The target is an acyl-CoA thioesterase from Verrucomicrobiota: MSDERIFQQTITVDKSHIDVNGHVNNVVYVQWMQDVAYAHSSSVGYDNKRLSELGSTWVIRSHFVKYHRPALLGDELIAYTWPGSIKKASALRKYKFVRVKDGATVASGESDWVYIDRNTGRPKAIEDEILSVFAELPADEEP

The starting nanobody, numbered sequentially along its chain: DVQLQASGGGSVQAGGSLRLSCVASQNLNVIFRMGWYRQVPGSQRERVALILNDKLKYAGSVEGRFTISRDNAKNSIYLQMNNLKPEDSAVYYCRADFGKTYWGQGTQVTVSS

Predicted complex (target, then binder):
Amino acid sequence: MSDERIFQQTITVDKSHIDVNGHVNNVVYVQWMQDVAYAHSSSVGYDNKRLSELGSTWVIRSHFVKYHRPALLGDELIAYTWPGSIKKASALRKYKFVRVKDGATVASGESDWVYIDRNTGRPKAIEDEILSVFAELPADEEP
Amino acid sequence: DVQLQASGGGSVQAGGSLRLSCVASQNLNVIFRMGWYRQVPGSQRERVALILNDKLKYAGSVEGRFTISRDNAKNSIYLQMNNLKPEDSAVYYCRADFGKTYWGQGTQVTVSS
Repeated sequence: MSDERIFQQTITVDKSHIDVNGHVNNVVYVQWMQDVAYAHSSSVGYDNKRLSELGSTWVIRSHFVKYHRPALLGDELIAYTWPGSIKKASALRKYKFVRVKDGATVASGESDWVYIDRNTGRPKAIEDEILSVFAELPADEEP
Repeated sequence: DVQLQASGGGSVQAGGSLRLSCVASQNLNVIFRMGWYRQVPGSQRERVALILNDKLKYAGSVEGRFTISRDNAKNSIYLQMNNLKPEDSAVYYCRADFGKTYWGQGTQVTVSS
């Protein structure tokens, strides 16, 4: 079953994440989105080494982040990431950050990734083997 | 870490009923996905029933016969299995997703003709 298309990772909020207002800095969520996306890809066999063997790399074209609630020093968050819609040479990835204490969503987001030929720098078709592990998650199964 | 303890398996004749229980060491309100999977030797675990964002989802082979439920006060989920068939025989595992995927130890269900 496709239950393994959702990647999860726990994050503990520390002082390096906190801005002058005492809340997690908005830019930190962008870093976390990239981190969990790479972690997910690595967990299913498509780390940087494997992509290089395919002559490929991923480049982010855009991010979208929505901030629902502030997160504070010492909060534990769960970062969820999963595949959205996939096109010939690009893929949408979705994200949700949930506070462990009360289950509240603190942030959500999307990133648009372009599959690139490493030698030419141009978009190329996503390999079938990658499509098989990153097929779009049905909306009614999203976190 | 979340600990899951499954119980309630056993042997029954076809047409019988069993109720599986799974107790979690974590508050169920913060778990986005939990439920039951089953496995026969030589096969992968397959989804039986899930609670996902308060929606209930069932495998087609069990729909109408099995009911998943939860009791938040007892940190427990249940699988009521009615009209059991020999093909329902398997080890049943409870699952919870909470930063990681957690599995119970499994409980054997055996349905004889």

All structures and binding effects described here came from computational prediction, not from laboratory measurement.

In simulations of the complex, the L52N/G99A mutant was predicted to bind less favorably than the starting design, which remained the template. Nanobody Leu52 in CDR2 had rested against target Glu141, and the backbone of Gly99 in CDR3 had hydrogen-bonded to target Gln8. The mutant had no reliable pose, so neither substitution could be singled out.

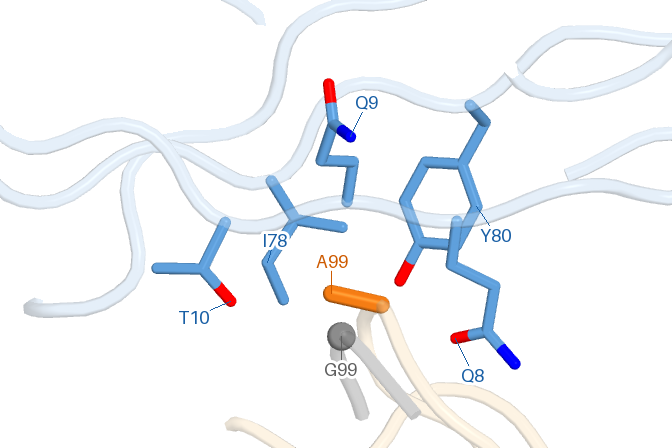
G99A overlaid on the template's pose near target Gln8 and Ile78, with the old side chain gray, the new one orange and target residues blue. These views use one predicted model apiece and draw its polar contacts as dashes; the text counts only contacts that most of the models share.

With R33N/L52E/F98P/G99S, predicted affinity fell sharply, and no convincing complex emerged. The substitutions removed CDR1 Arg33's salt bridge to target Asp3 and CDR3 Phe98's packing against target Ile78 and Val100. They also put a carboxylate where Leu52 had met target Glu141, inviting repulsion.

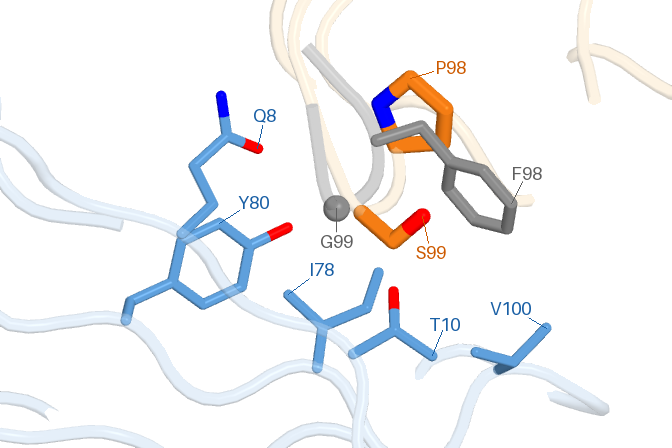
F98P and G99S overlaid on the template's pose near target Gln8, Ile78 and Val100.

For the L50F/L52F/K55N/R95H mutant, modelled binding persisted essentially unchanged, and the template was kept. In CDR2, Phe52 lay against target Glu141 as leucine had, Asn55 gained a hydrogen bond to the target's Asp140 backbone, and position 50 still made no lasting contact. CDR3 His95 lost arginine's salt bridge to target Asp3, so gain and loss may have cancelled.

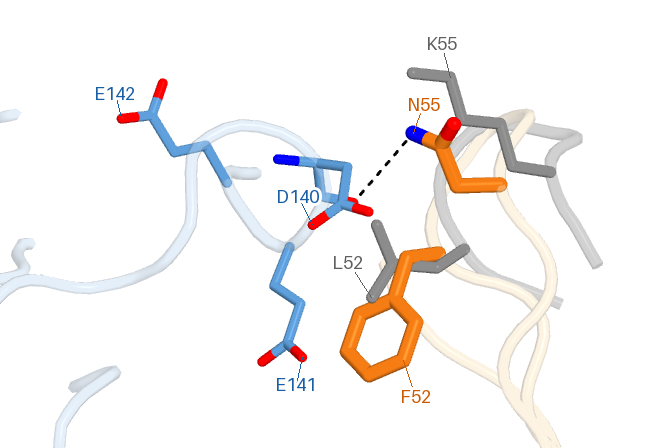
L52F and K55N beside target Asp140, Glu141 and Glu142.

In simulations, F32P/R95H/D97G/F98K was computed to bind far less favorably than the template and could not be placed with confidence. CDR1 Phe32 had packed against target Ile6, Tyr80 and Pro143, and losing both it and Phe98 probably stripped away much of the hydrophobic interface. The side chains linking nanobody Arg95 to target Asp3 and nanobody Asp97 to target Gln8 were gone too.

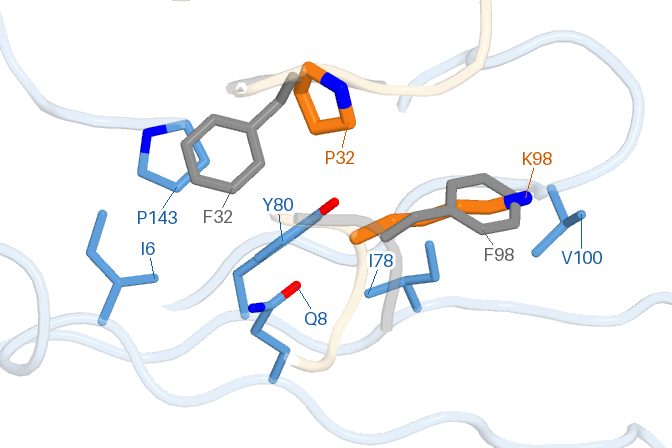
F32P and F98K overlaid on the template's pose near target Ile6, Ile78, Tyr80 and Val100.

With R33K/L50Q/R95K/G99P, computed affinity dropped steeply, leaving no trustworthy pose. The lysines preserved the charge of the two arginines that had paired with target Asp3, but not their reach or forked hydrogen bonding. Proline also lacks a backbone NH, which may have disrupted the bond between nanobody position 99 and target Gln8.

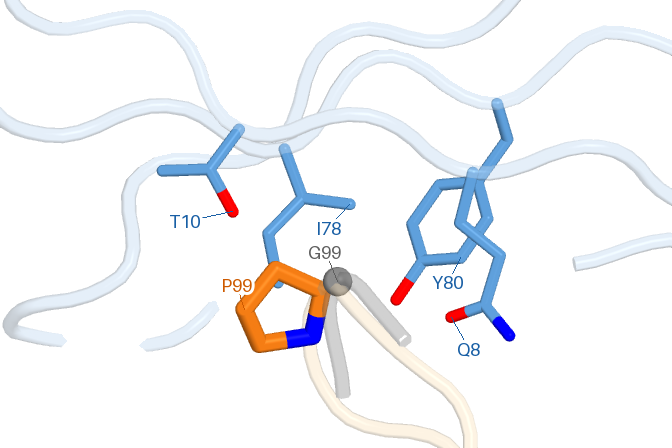
G99P overlaid on the template's pose near target Gln8, Thr10 and Ile78.

For K55R/F98I, predicted binding held about level, and neither substitution was carried forward. Nanobody Lys55 had only grazed target Asp140, whereas arginine packed against it and hydrogen-bonded to the backbone there and at Glu142. The smaller Ile98 kept target Ile78 but lost Val100, and nanobody Val30 slipped off target Gly103, plausibly offsetting the gain.

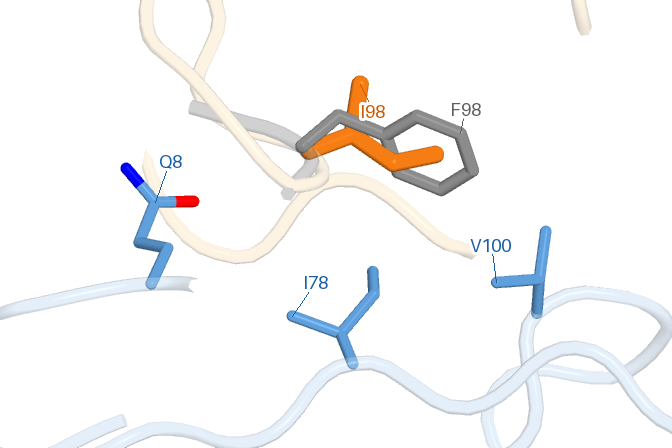
F98I near target Gln8, Ile78 and Val100.

Simulations predicted that the L52N/D97R mutant would bind about as favorably as the template, and it was not adopted. Asn52 traded leucine's packing for hydrogen bonds to the target backbone at Asp140 and Glu142. Arg97 gave up aspartate's bond to target Gln8, instead forming a salt bridge with Asp3 and backbone hydrogen bonds and packing at Asp3 and Ile6. However, the pose shifted: nanobody Arg33 lost its own bridge to Asp3, and Val30 moved from target Asp102 and Gly103 to Ile78.

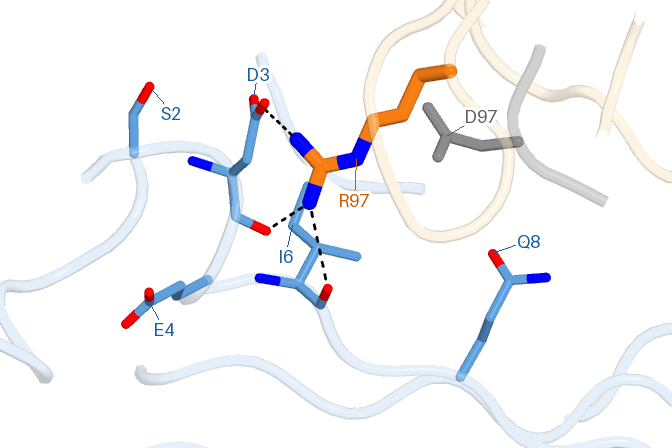
D97R beside target Asp3, Ile6 and Gln8.

With F32Y/R33P/K57R/T101V, expected affinity fell a long way, and the binding mode became uncertain. Proline could not replace Arg33's charge at target Asp3, while Tyr32 added a hydroxyl to a largely nonpolar contact. CDR2 Lys57 had paired with target Asp140, and CDR3 Thr101 had only brushed target Gln8. Their separate effects could not be resolved.

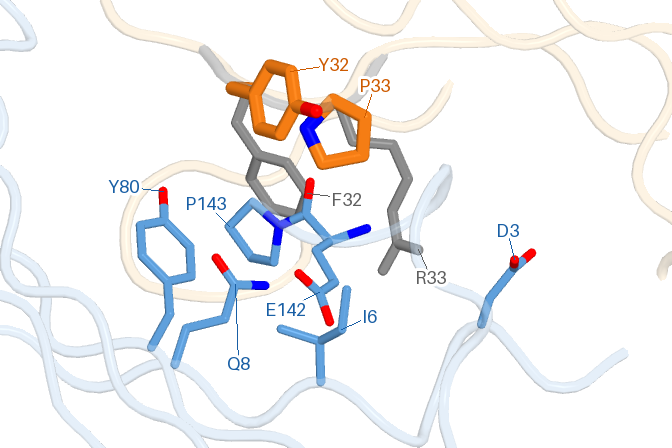
F32Y and R33P overlaid on the template's pose near target Asp3, Ile6, Tyr80 and Pro143.

For N53D/K57R/R95M/F98V, predicted binding deteriorated severely, with no dependable pose. CDR2 Asn53 had hydrogen-bonded to the backbone of target Glu142, and aspartate brought negative charge to that already acidic tail. Met95 could not form a salt bridge with target Asp3, and Val98 offered less surface to target Ile78 and Val100.

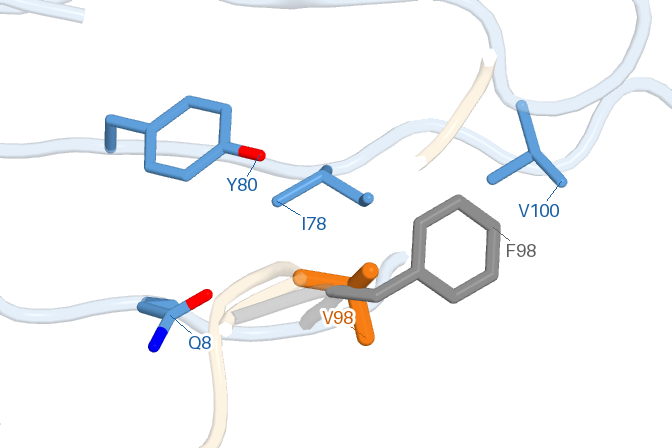
F98V overlaid on the template's pose near target Ile78, Tyr80 and Val100.

In simulations, V30I/L52N/D97R/T101I was predicted to bind more favorably than the template and replaced it. In a shifted pose, CDR1 Ile30 left target Asp102 and Gly103 to pack against Ile78 and Val100, its backbone hydrogen-bonding to Tyr80. Ile101 settled against target Asp3, Asn52 bonded to the target's tail backbone, and Arg97 engaged target Asp3 and Ile6. Nanobody Arg33 also reached the backbone of target Glu141, although Phe98 lost target Val100. Since L52N/D97R alone had been neutral, the gain apparently required one or both isoleucines, perhaps for their added nonpolar surface.

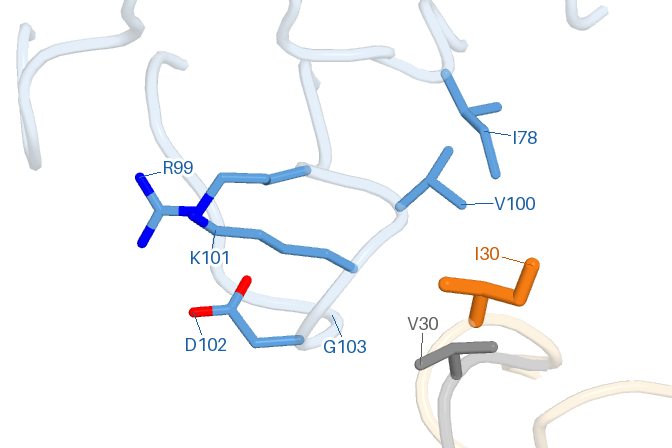
V30I near target Ile78, Val100, Asp102 and Gly103.

With I30M/R95Y, modelled affinity fell below that of the new template. Met30 still packed against target Ile78 and Val100 but lost the backbone bond to Tyr80, and Tyr95 abandoned the salt bridge to target Asp3. Nanobody Asn52 and Asn53 also lost hydrogen bonds to the target's tail, and new contacts between nanobody Asn29 and target Val100 evidently did not compensate.

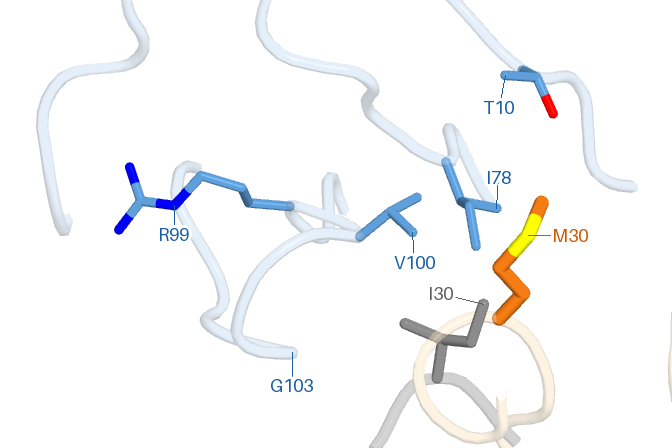
I30M near target Ile78 and Val100.

For R33Q/N52G/G99A/K100R, computed binding worsened greatly, and no pose was well supported. Nanobody Arg33 and Asn52 had both gripped the target backbone between Asp140 and Glu142, so losing one's charge and the other's side chain may have released that segment. Gly99 had bonded to target Gln8, while Lys100 had no stable partner in this template.

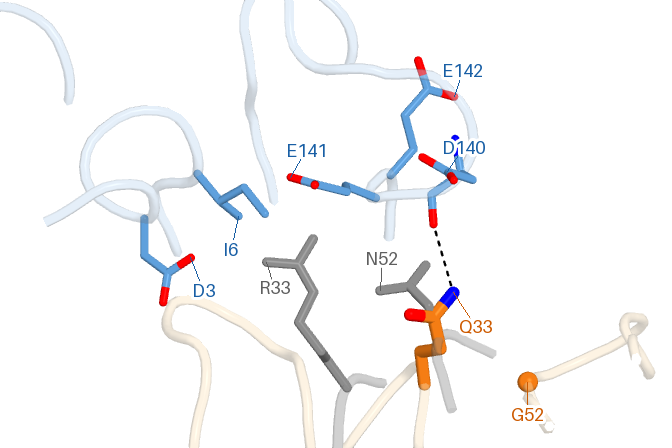
R33Q and N52G beside target Asp3, Asp140, Glu141 and Glu142.

Simulations predicted that F32N/F98W/G99R/I101L would bind far less favorably than the template, and gave no credible pose. Asn32 was a small, polar replacement for the ring lying against target Ile6, Tyr80 and Pro143. Trp98 and Arg99 added considerable bulk where CDR3 ran close to target Ile78 and Gln8, possibly crowding it.

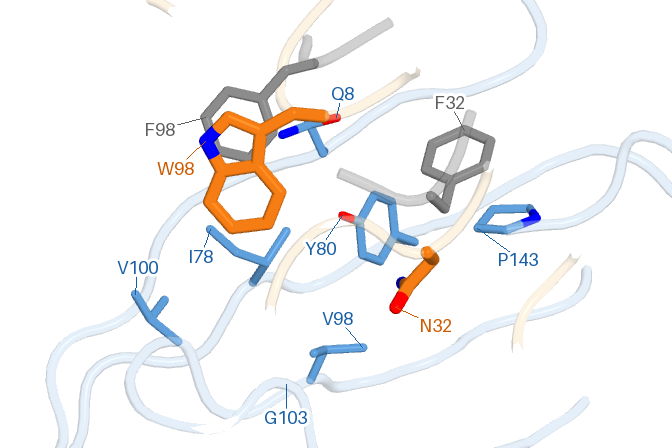
F32N and F98W near target Ile78, Tyr80, Val100 and Pro143.

With N27D/R95L/F98Y/I101L, predicted affinity declined. Leu95 lost the salt bridge to target Asp3, and nanobody Arg97 lost its bridge as well. Tyr98 only skimmed target Ile78, Leu101 moved from target Asp3 to Met1 and Ser2, and CDR1 Asp27 gave up a marginal contact with target Val100 and Lys101. Weaker charge pairing and looser packing could both have contributed.

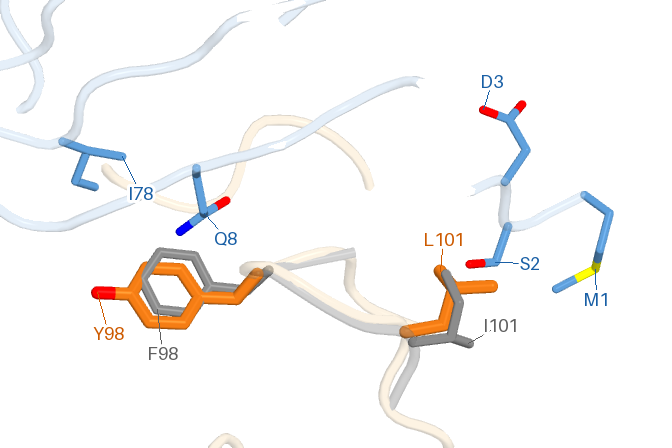
I101L and F98Y near target Met1, Ser2, Asp3, Gln8 and Ile78.

For F32L/R33D/F98V/I101Y, expected binding deteriorated drastically, and the model found no reliable arrangement. Asp33 reversed a charge that had sat against target Glu141, which would favor repulsion. Both phenylalanines that had covered the target's hydrophobic residues shrank, and a bulky tyrosine replaced the isoleucine at target Asp3.

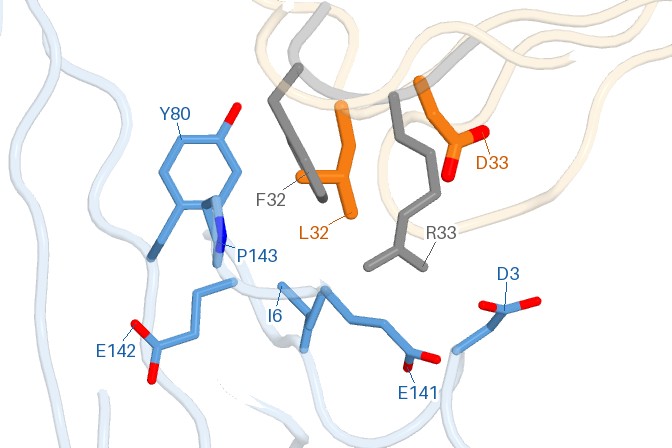
F32L and R33D near target Asp3, Ile6, Tyr80 and Glu141.

In simulations, R97K/G99I was computed to bind much less favorably than the template. Lys97 retained the hydrogen bonds to the target backbone at Asp3 and Ile6, but lost the salt bridge and the packing. Ile99 lost its backbone bond to target Gln8, although nanobody Phe98 gained one. Lysine may have been too short, or branched isoleucine too bulky to sit against the target strand.

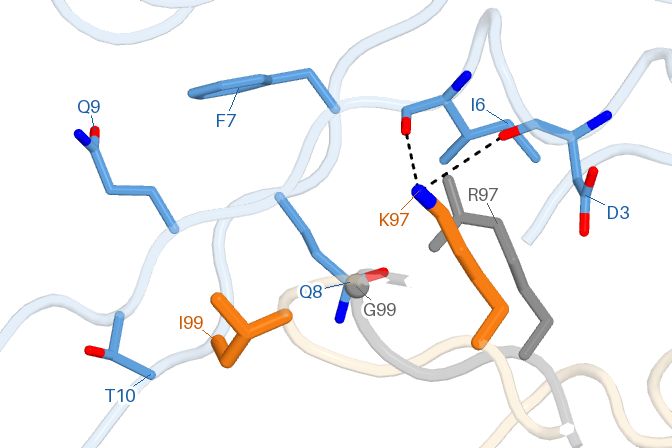
R97K and G99I beside target Asp3, Ile6, Gln8, Gln9 and Thr10.

With F32Y/N53K/R97L/I101N, computed affinity plunged, and the pose was left undetermined. Leu97 could not reproduce arginine's polar contacts with target Asp3 and Ile6. The mutant also replaced Asn53, which had bonded to the target backbone at Glu142 and Pro143, and made two packing residues, Phe32 and Ile101, more polar.

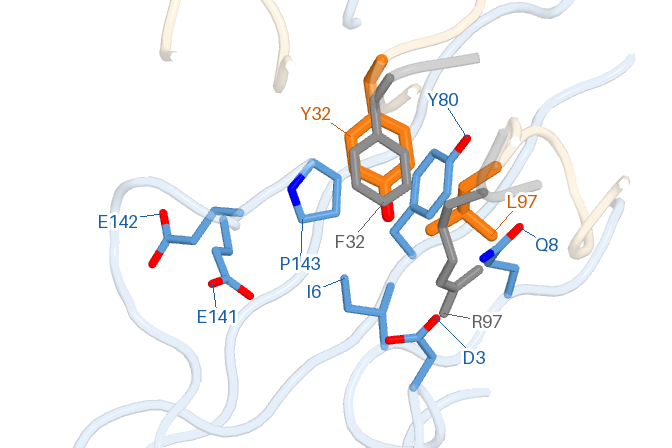
F32Y and R97L near target Asp3, Ile6, Tyr80 and Pro143.

For L28I/G99A, predicted binding improved, and the mutant became the template. Ala99 kept the backbone bond to target Gln8 and added packing against Ile78, while CDR1 Ile28, like leucine, made no persistent contact. The pose shifted, moving nanobody Ile30 from target Ile78 and Val100 to Asp102, and bringing framework Arg47 and CDR2 Lys57 against target Glu141. The alanine methyl was the likelier direct contributor, though an indirect effect of Ile28 remained possible. G99A had appeared earlier in two poorer mutants, so its value probably depended on the surrounding sequence.

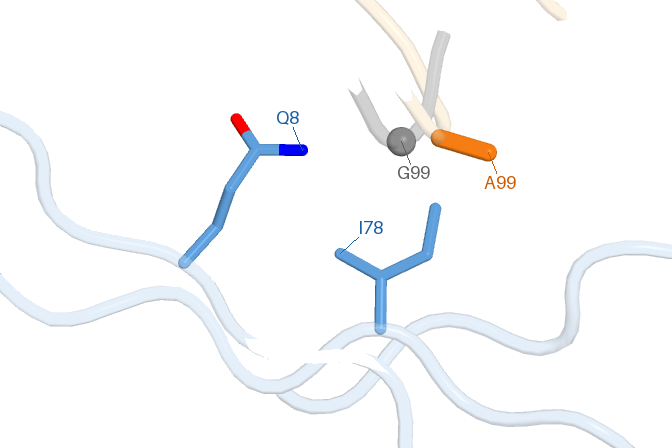
G99A beside target Gln8 and Ile78, with the previous binder overlaid on the new pose.

This was the best design overall, carrying L28I/V30I/L52N/D97R/G99A/T101I. It was predicted to bind far better than the starting nanobody, with moderate confidence in the interface.

Its sequence: DVQLQASGGGSVQAGGSLRLSCVASQNINIIFRMGWYRQVPGSQRERVALINNDKLKYAGSVEGRFTISRDNAKNSIYLQMNNLKPEDSAVYYCRARFAKIYWGQGTQVTVSS

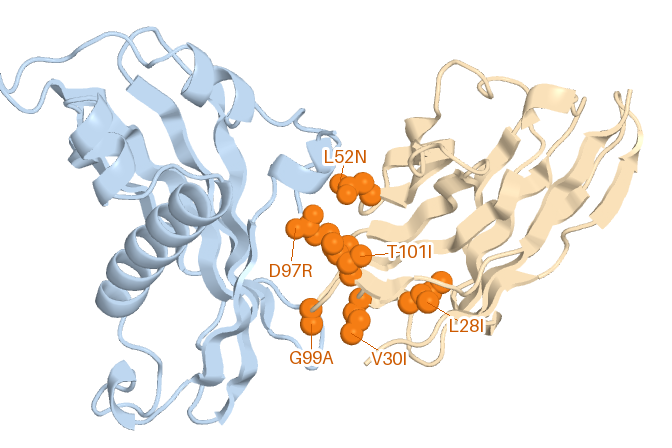
The final complex, with the target pale blue, the nanobody pale orange and side chains that differ from the start as orange spheres.

The predictions favored a binder that met this target's acidic ends with positive charge and covered the hydrophobic patch between them. Target Asp3 was best served by arginines at nanobody positions 33, 95 and 97. The target's Asp140–Glu142 tail suited hydrogen-bonding amides at 52 and 53, supported by Arg47, Lys55 and Lys57. Nanobody Phe32 covered target Ile6, Tyr80 and Pro143, while Phe98 covered target Ile78 and Val100. Position 99 needed a residue small enough to keep its backbone bond to target Gln8, with alanine in the best design, and isoleucine was favored at one or both of 30 and 101.

The predictions argued against acidic residues facing the tail, prolines at contact positions, bulk at 99, polar replacements for either phenylalanine, and stripping the arginines around target Asp3. Because every mutant combined substitutions, these preferences were inferred from combinations and remained less certain for any single residue.